The target was a DUF503 domain-containing protein from a Thermotogota bacterium; the sequence shown may be one domain of it.

Target sequence: MWGVSMALGYGTLQLRLFGISSLKEKRSITKSLLNDIRKRFNVSVIESGSNDSKLILEISYAIVARTRAEVDSISDSLVRFIEDFKGYQIVSERRESW

Starting antibody Fv, heavy then light chain: VH: QVQLQQSGADLVRPGASVKLSCTASGFSPLDNVSHWVKQRPEQGLEWIGRINLLTGKTKYAPKFQDKATLTADTSSNTAYLQLSSLTSEDTAVYYCGRVHEIPSWGQGTTLTVSS VL: DIVMTQSQKLMSTSVGDRVSITCKASQIVYPSLAWYQQKPGQSPKPLIYLASDRHTGVPDRFTGSGSGTDFTLTINNVQSDDLADYFCLQEFSRPLTFGAGTKLELK

Predicted starting complex, target first:
């Protein structure tokens, strides 16, 4: 009768940080990155681990979209944004979609 | 605030190579990706590529993949653009820059390729 | 490659006027659209990022708008200092691509 198609996705990125002298500085950088991601992408995003590390920033994000292809496209765009504009090294990426 | 200082104007012969530099002063842990742009009056602005100053990882526009080589020296916060097998088409002003949220552009380097 | 089209190559205006400079992308790039100002002999000066956000120090008479593929830079109350070339840049995908520019001159 109806066919409401939507897809969900989430991802986790571990980003290597360089030149961070304090956890206070890391928190400032983290807030800026999360805000920038929210401005560019229709995602929910948080810091999700490694909070006490000056070397690793772990973020996780969730996506709702009409199709799995759109979820994957948004995830790919987020990764490219970090690679091209933010200067972090992506150490690991995990993602799933349904 | 990041400030970008580019190397001075250069005059070179066809067939040679040149290495242009772009040195950042001021530190920003959020902005360690250096972009390079070519400007000619008739062709406008063209993106050459970008390099991560900390990891050395690069991406190039397809047009420049066989012309340009981007490198970096992390200890001096300097990015380099090497242009090979120079022709008159390489005569241009070359800008380095940080784009997006906190953009900063160097003053440009004029390269003239002439016999 | 995403083609950025600025159909107005040259616009003549008077001090105090309102002008709108347009930029059209060959595919959706919103919100990853920036506007730059360039004067002769100078490097590009950033005006707008994320389609509508002004960079620090940019007067509020400059506004960016648009969505999808169609974008507009509006200059209210044009000043003589605003006479320059204006171009858009998409930051959505590689390669980054620029519009060919719109020259704003005083009548």
């Amino acid at each position: 009768m109806w066919g409401v198609s939507m897809a969900l996705g989430y991802g986790t990125l571990q980003l290597r940080l360089f030149g961070i002298s304090s956890l206070k500085e890391k928190r400032s950088i983290t807030k800026s990155l999360l805000n920038d991601i929210r401005k560019r992408f229709n995602v929910s995003v948080i810091e999700s681990g490694s909070n006490d590390s000056k070397l690793i920033l772990e973020i996780s994000y969730a996506i709702v979209a009409r199709t799995r292809a759109e979820v994957d496209s948004i995830s790919d765009s987020l990764v490219r944004f970090i690679e091209d504009f933010k200067g972090y090294q992506i150490v690991s990426e995990r993602r799933e979609s349904w | 605030q990041v400030q970008l200082q580019q190397s001075g104007a250069d005059l070179v012969r066809p067939g040679a190579s040149v290495k242009l530099s772009c040195t950042a002063s001021g530190f920003s842990p959020l902005d360690n990706v250096s972009h390079w742009v070519k400007q000619r009056p008739e062709q406008g602005l063209e993106w050459i590529g970008r390099i991560n100053l900390l990891t050395g990882k690069t991406k190039y526009a397809p047009k420049f993949q066989d012309k340009a080589t981007l490198t970096a020296d992390t200890s001096s916060n300097t990015a380099y653009l090497q242009l090979s097998s120079l022709t008159s088409e390489d005569t241009a002003v070359y800008y380095c820059g940080r784009v997006h949220e906190i953009p900063s552009w160097g003053q440009g380097t004029t390269l003239t390729v002439s016999s | 490659d995403i083609v950025m089209t600025q159909s107005q190559k040259l616009m003549s205006t008077s001090v105090g006027d309102r002008v709108s400079i347009t930029c059209k992308a060959s595919q959706i790039v919103y919100p990853s659209l920036a506007w730059y100002q360039q004067k002769p002999g100078q490097s590009p000066k950033p005006l707008i990022y994320l389609a509508s956000d002004r960079h620090t120090g940019v007067p509020d008479r400059f506004t960016g708008s648009g969505s999808g593929t169609d974008f507009t830079l509006t200059i209210n109350n044009v000043q003589s200092d605003d006479l320059a070339d204006y171009f858009c840049l998409q930051e959505f995908s590689r390669p980054l691509t620029f519009g060919a520019g719109t020259k704003l001159e005083l009548k």

Every structure and every change in binding described here was computed by a model, and none was measured at the bench. Binder residues are numbered sequentially along each chain as shown.

## Trial 1: light-chain R94Y

The first candidate carried one swap in the starting design, light-chain R94Y in CDR-L3, and its predicted binding was weaker. R94 had lain against target R80 and D84 and formed salt bridges with target E83 and D84. Y94 instead contacted target F85 and hydrogen-bonded to its backbone, while the whole pose shifted and heavy-chain H35 lost its contacts with D84 and F85. A likely reason is that tyrosine has no positive charge to offer the acidic pair. The starting design remained the incumbent.

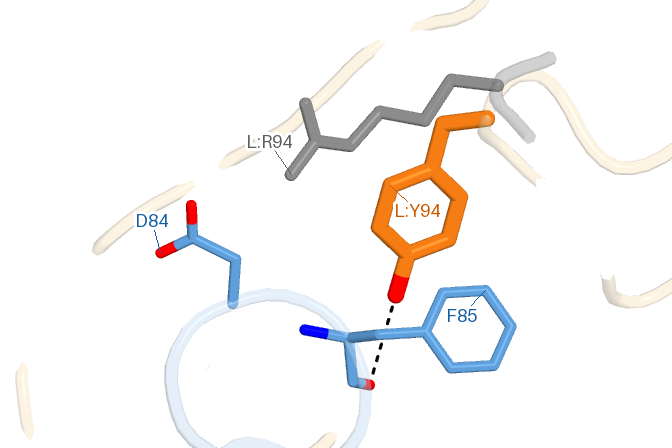
Light-chain R94Y, with the old side chain in gray, the new one in orange and target residues D84 and F85 in blue. These views use one predicted model apiece and draw its polar contacts as dashes; the description keeps to bonds found in a majority of the models.

## Trial 2: heavy-chain T55I

Heavy-chain T55I, a swap in CDR-H2, was predicted to be beneficial. Both side chains touched the same two target residues, F18 and Q89, so the list of contacts did not change. What changed was their character: isoleucine is larger and more hydrophobic than threonine, which probably suits the aromatic face of F18 better. I55 was carried forward in the new incumbent.

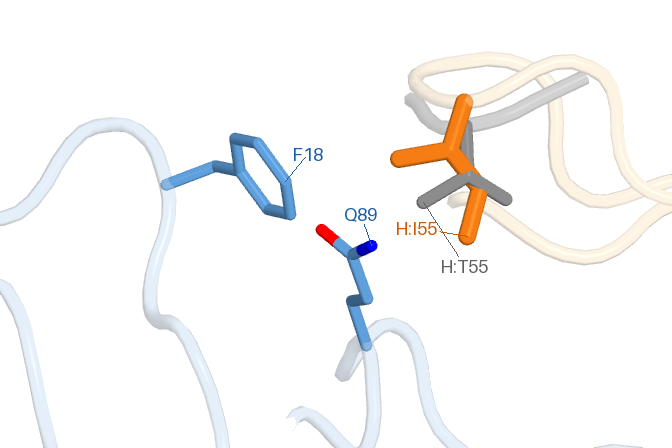
Heavy-chain T55I beside target residues F18 and Q89.

## Trial 3: light-chain L50R

With light-chain L50R, in CDR-L2, predicted affinity fell sharply. L50 had rested on target K39 and R40, two basic residues. The model could not place R50 with any confidence, so its new contacts cannot be read. Even so, a third positive charge brought up to K39 and R40 would be expected to meet repulsion, whereas leucine is neutral. The incumbent kept L50.

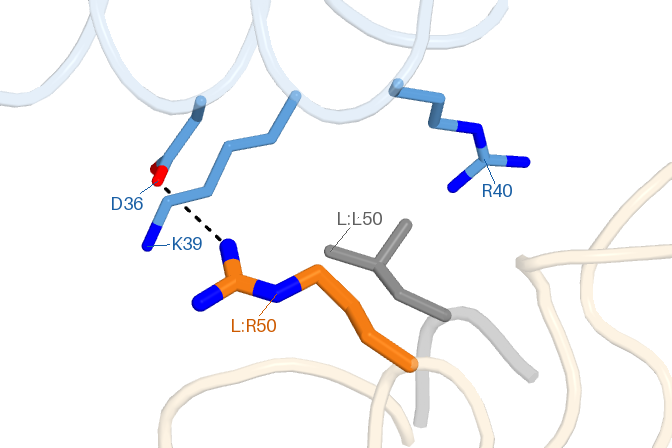
Light-chain L50R near target residues D36, K39 and R40.

## Trial 4: light-chain R94Q

Position 94 of the light chain was changed again, this time as R94Q, and predicted binding was once more weaker. The salt bridges to target E83 and D84 disappeared. Q94 hydrogen-bonded to the backbone of D84 and touched F85, but glutamine, though polar, is uncharged. Elsewhere, heavy-chain V33 and H35 lost contacts with D84, and I55 came away from F18. Since tyrosine and glutamine both fared worse here, the missing positive charge is the simplest shared explanation. R94 stayed in the incumbent.

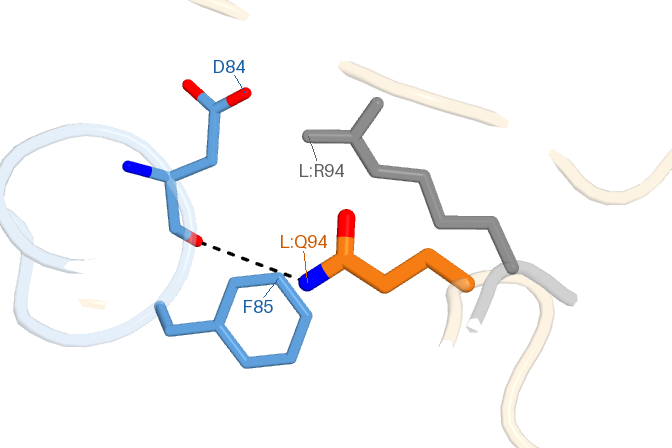
Light-chain R94Q, shown with target residues D84 and F85.

## Trial 5: heavy-chain V99A

Heavy-chain V99A, in CDR-H3, was predicted to be neutral. V99 sat against target F85, and the smaller A99 still did. Both side chains are nonpolar, and the model apparently placed little value on the extra bulk of valine. The swap was not adopted, so V99 remained.

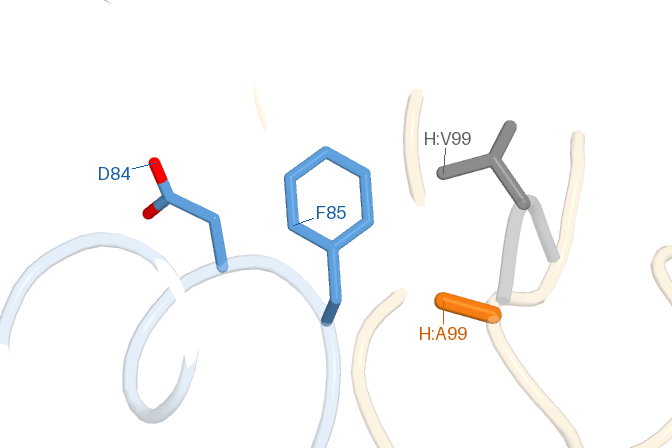
Heavy-chain V99A alongside target residues D84 and F85.

## Trial 6: heavy-chain L54I + K57D

This candidate paired two CDR-H2 swaps, heavy-chain L54I and K57D, and its predicted affinity rose. Leucine and isoleucine at position 54 both met target F18, and neither K57 nor D57 had a lasting contact with the target. Heavy-chain H100, meanwhile, lost its hydrogen bond to R40 and its contact with F85. The contacts therefore do not explain the gain, and the pair was never split to show which swap mattered. Both I54 and D57 passed into the new incumbent.

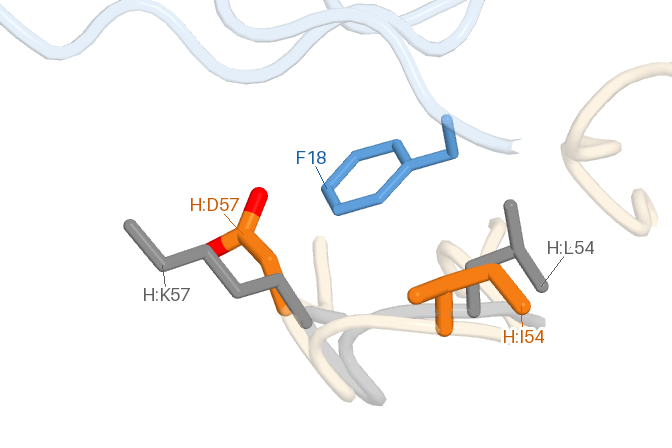
Heavy-chain L54I + K57D, with target residue F18 drawn.

## Trial 7: heavy-chain H100E + I102R, light-chain F92W

Three swaps arrived together: heavy-chain H100E and I102R in CDR-H3, and light-chain F92W in CDR-L3. Predicted binding was stronger. H100 had only grazed target F85 and K86, whereas E100 formed a salt bridge with R40 and lay against F85. Heavy-chain E101 also gained a salt bridge with R40. W92 settled on target F41 and S77, where F92 had made only slight contact with S77 and R80. R102, by contrast, sat near the like-charged K86. The new acid facing basic R40 plausibly helped, but the trio's gain cannot be divided among its members. All three swaps were carried forward.

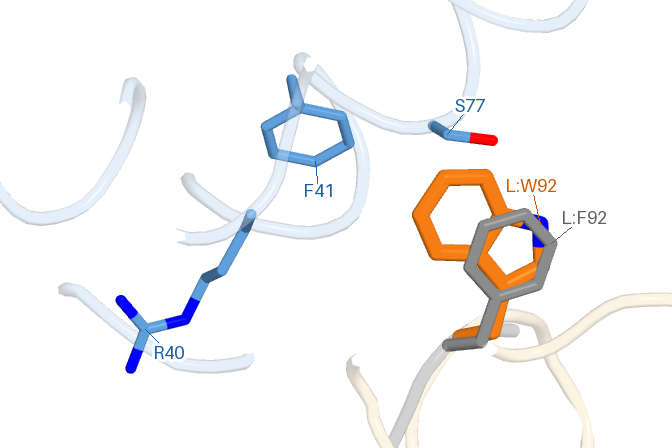
Light-chain F92W, one of the three swaps, near target residues R40, F41 and S77.

## Trial 8: heavy-chain N32L

Heavy-chain N32L, in CDR-H1, left predicted affinity about where it was. N32 touched target G87; L32 kept that contact and added Y88. Light-chain R94 also regained contact with D84. These additions brought no predicted benefit, perhaps because this edge of the interface contributes little. N32 was retained.

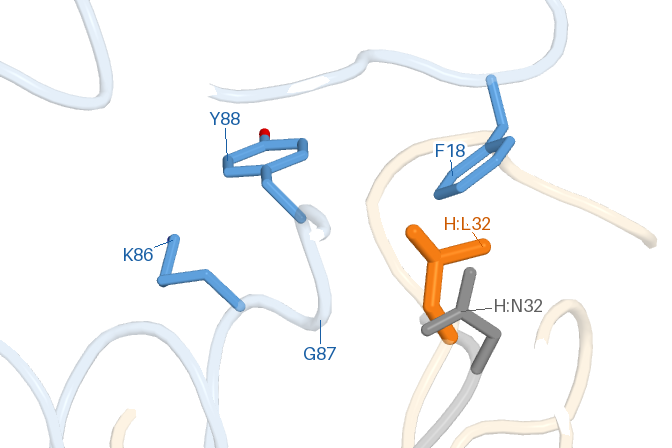
Heavy-chain N32L with target residues F18, K86, G87 and Y88.

## Trial 9: heavy-chain E100P, light-chain W92F + R94Y

The next candidate combined heavy-chain E100P with light-chain W92F and R94Y, and predicted binding was far weaker. In the incumbent, E100 bridged to target R40, W92 covered F41 and S77, and R94 bridged to E83 and D84. None of the three replacements could be placed confidently. The combination removed two charged partners at once, a plausible source of the loss, although only R94Y had been tested alone, where it was also unfavorable. The incumbent was unchanged.

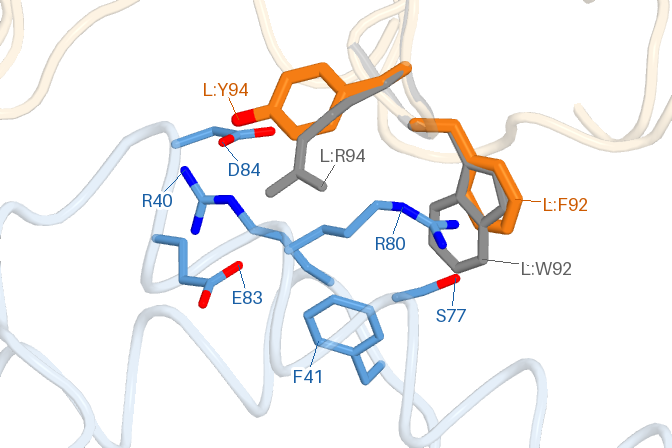
Light-chain W92F and R94Y, with target residues R40, F41, S77, R80, E83 and D84.

## Trial 10: heavy-chain N32K + V99L + E100Q

Three heavy-chain swaps, N32K, V99L and E100Q, gave a candidate with lower predicted affinity. K32 had only a marginal contact with target G87, L99 stayed on F85 as V99 had, and Q100 kept F85 but lost the salt bridge with R40. Glutamine is close to glutamate in size but lacks its charge, so that lost pairing is a reasonable suspect, not a proven one. The incumbent kept N32, V99 and E100.

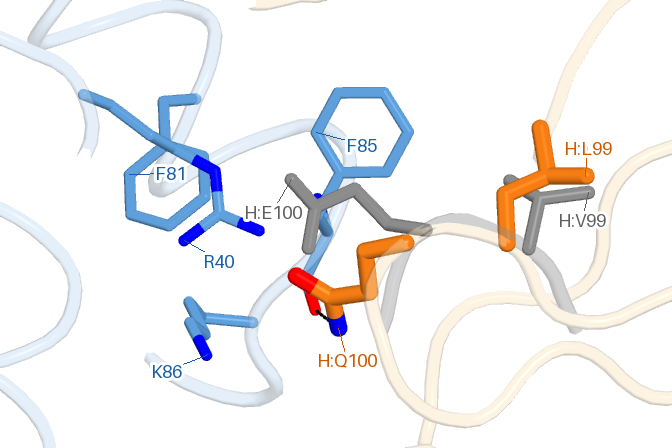
Heavy-chain V99L and E100Q near target residues R40, F81, F85 and K86.

## Trial 11: light-chain L50W

Light-chain L50W was predicted to be deleterious. On paper it gained contact: W50 still covered the target's K39 and R40 and reached F81 as well. Heavy-chain E101 exchanged its salt bridge with R40 for one with K86, and light-chain S32 picked up a hydrogen bond to R40. Nothing in these contacts accounts for the loss, which shows that a longer contact list need not mean better predicted binding. L50 stayed.

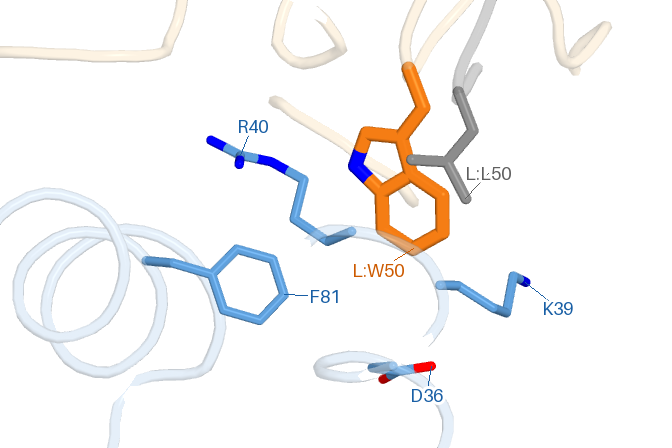
Light-chain L50W with target residues D36, K39, R40 and F81.

## Trial 12: heavy-chain N52S + I54L, light-chain L96H

Heavy-chain N52S and I54L were joined by light-chain L96H, and predicted affinity dropped steeply. N52 had hydrogen-bonded to the backbone of target G87, while the shorter S52 only brushed that residue. L54 remained on F18. H96 kept F85 and gained a hydrogen bond to D84, but heavy-chain H35 lost F85 and E101 lost its salt bridge with R40. Losing polar and charged pairings may have outweighed the one gained; the separate effects remain unknown. None of the swaps was kept.

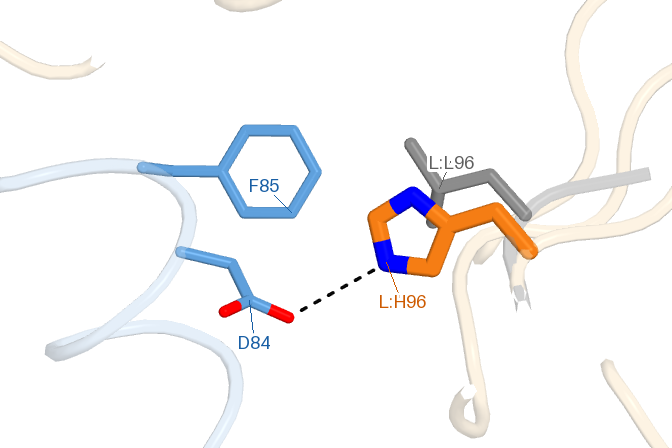
Light-chain L96H beside target residues D84 and F85.

## Trial 13: heavy-chain V33L + R102K

Heavy-chain V33L in CDR-H1, together with R102K in CDR-H3, was predicted to be neutral. V33 touched only target D84, whereas L33 spread across D84, F85, K86 and G87. R102 had stood near like-charged K86, and K102 had no lasting contact. Wider contact from the larger leucine thus earned no visible predicted gain. The incumbent held.

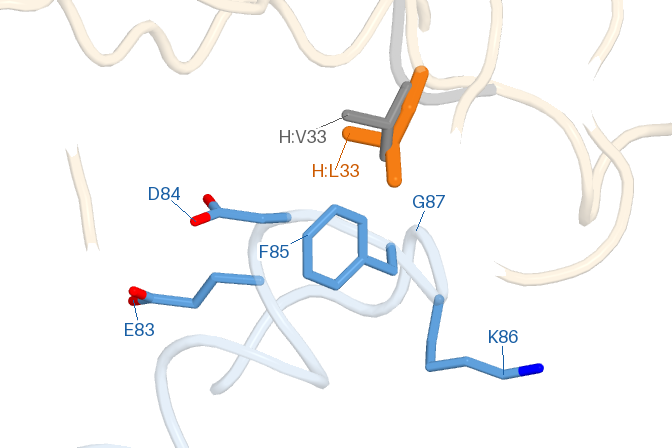
Heavy-chain V33L with target residues E83, D84, F85, K86 and G87.

## Trial 14: heavy-chain E100P + light-chain W92Y

For heavy-chain E100P with light-chain W92Y, predicted binding was weaker. P100 made only faint contact with target F85 and K86, and the salt bridge to R40 was gone. Y92 left F41 but hydrogen-bonded to S73 and S77, with its backbone bonding to R80. Those new polar contacts did not rescue the candidate, perhaps because proline cannot supply the charge that E100 offered R40. E100 and W92 remained.

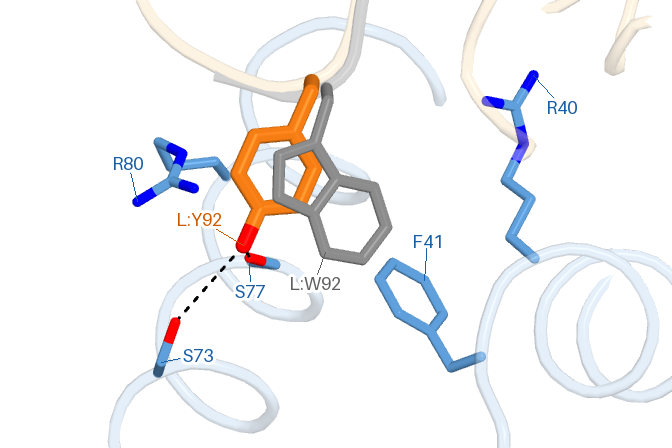
Light-chain W92Y near target residues R40, F41, S73, S77 and R80.

## Trial 15: heavy-chain L30G + N32K

The last candidate joined two CDR-H1 swaps, heavy-chain L30G and N32K, and its predicted affinity was essentially unchanged. L30 had covered target I29 and Y88; G30, with no side chain, touched nothing lasting. K32 stayed on G87. New contacts formed elsewhere, from heavy-chain E100 to F81 and from light-chain W92 to S73 and I74, and may have offset the loss. Neither swap was adopted.

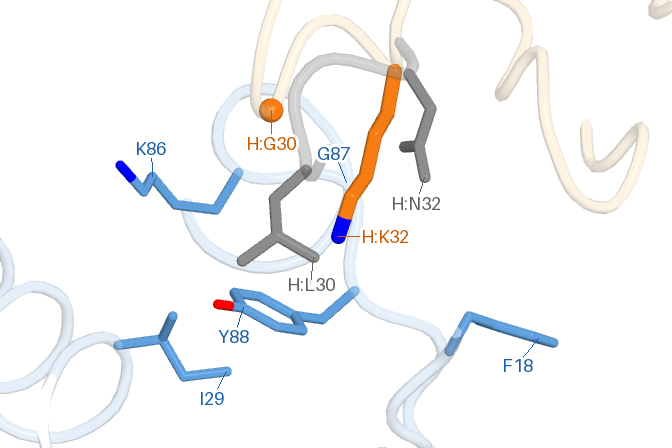
Heavy-chain L30G + N32K with target residues F18, I29, K86, G87 and Y88.

## The final design

The overall best was the candidate from trial 7, carrying heavy-chain L54I, T55I, K57D, H100E and I102R and light-chain F92W. It was predicted to bind far more strongly than the starting design.

Final design, heavy then light chain: VH: QVQLQQSGADLVRPGASVKLSCTASGFSPLDNVSHWVKQRPEQGLEWIGRINLIIGDTKYAPKFQDKATLTADTSSNTAYLQLSSLTSEDTAVYYCGRVEERPSWGQGTTLTVSS VL: DIVMTQSQKLMSTSVGDRVSITCKASQIVYPSLAWYQQKPGQSPKPLIYLASDRHTGVPDRFTGSGSGTDFTLTINNVQSDDLADYFCLQEWSRPLTFGAGTKLELK

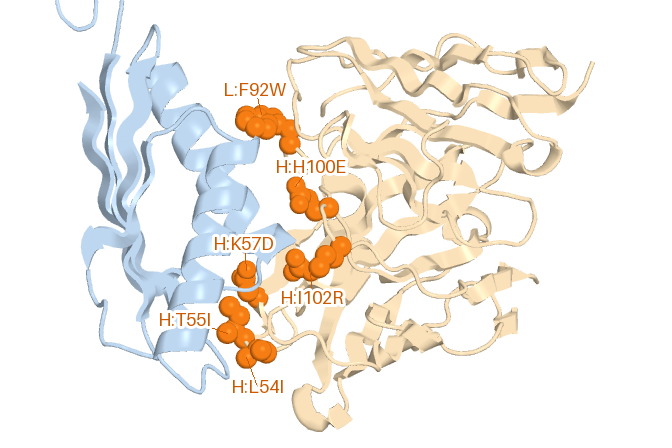
The whole final complex, with the target in pale blue, the binder in pale orange and the changed side chains as orange spheres.

## What this target favors in a binder

The predictions favor matching charge to the target's two kinds of charged patch. Light-chain position 94 calls for arginine facing E83 and D84: neutral tyrosine and glutamine each weakened predicted binding alone. Heavy-chain position 100 appears to want glutamate facing R40, since proline and glutamine appeared only in losing candidates, though always alongside other swaps.

Light-chain position 50, over K39 and R40, favors leucine; arginine was much worse and tryptophan also worse, so added positive charge and added bulk are both best avoided there. Heavy-chain position 55 favors hydrophobic isoleucine against F18. Isoleucine at position 54 and tryptophan at light-chain position 92 came with gains, but only in combination. Asparagine at heavy-chain position 52 and leucine at light-chain position 96 are prudent to keep, as both were replaced only in a candidate that fell sharply.

Heavy-chain positions 30, 32, 33 and 99 looked more forgiving, with at least one neutral result at each, though 30 and 33 were tested only in pairs. Contact gained there brought no clear predicted benefit.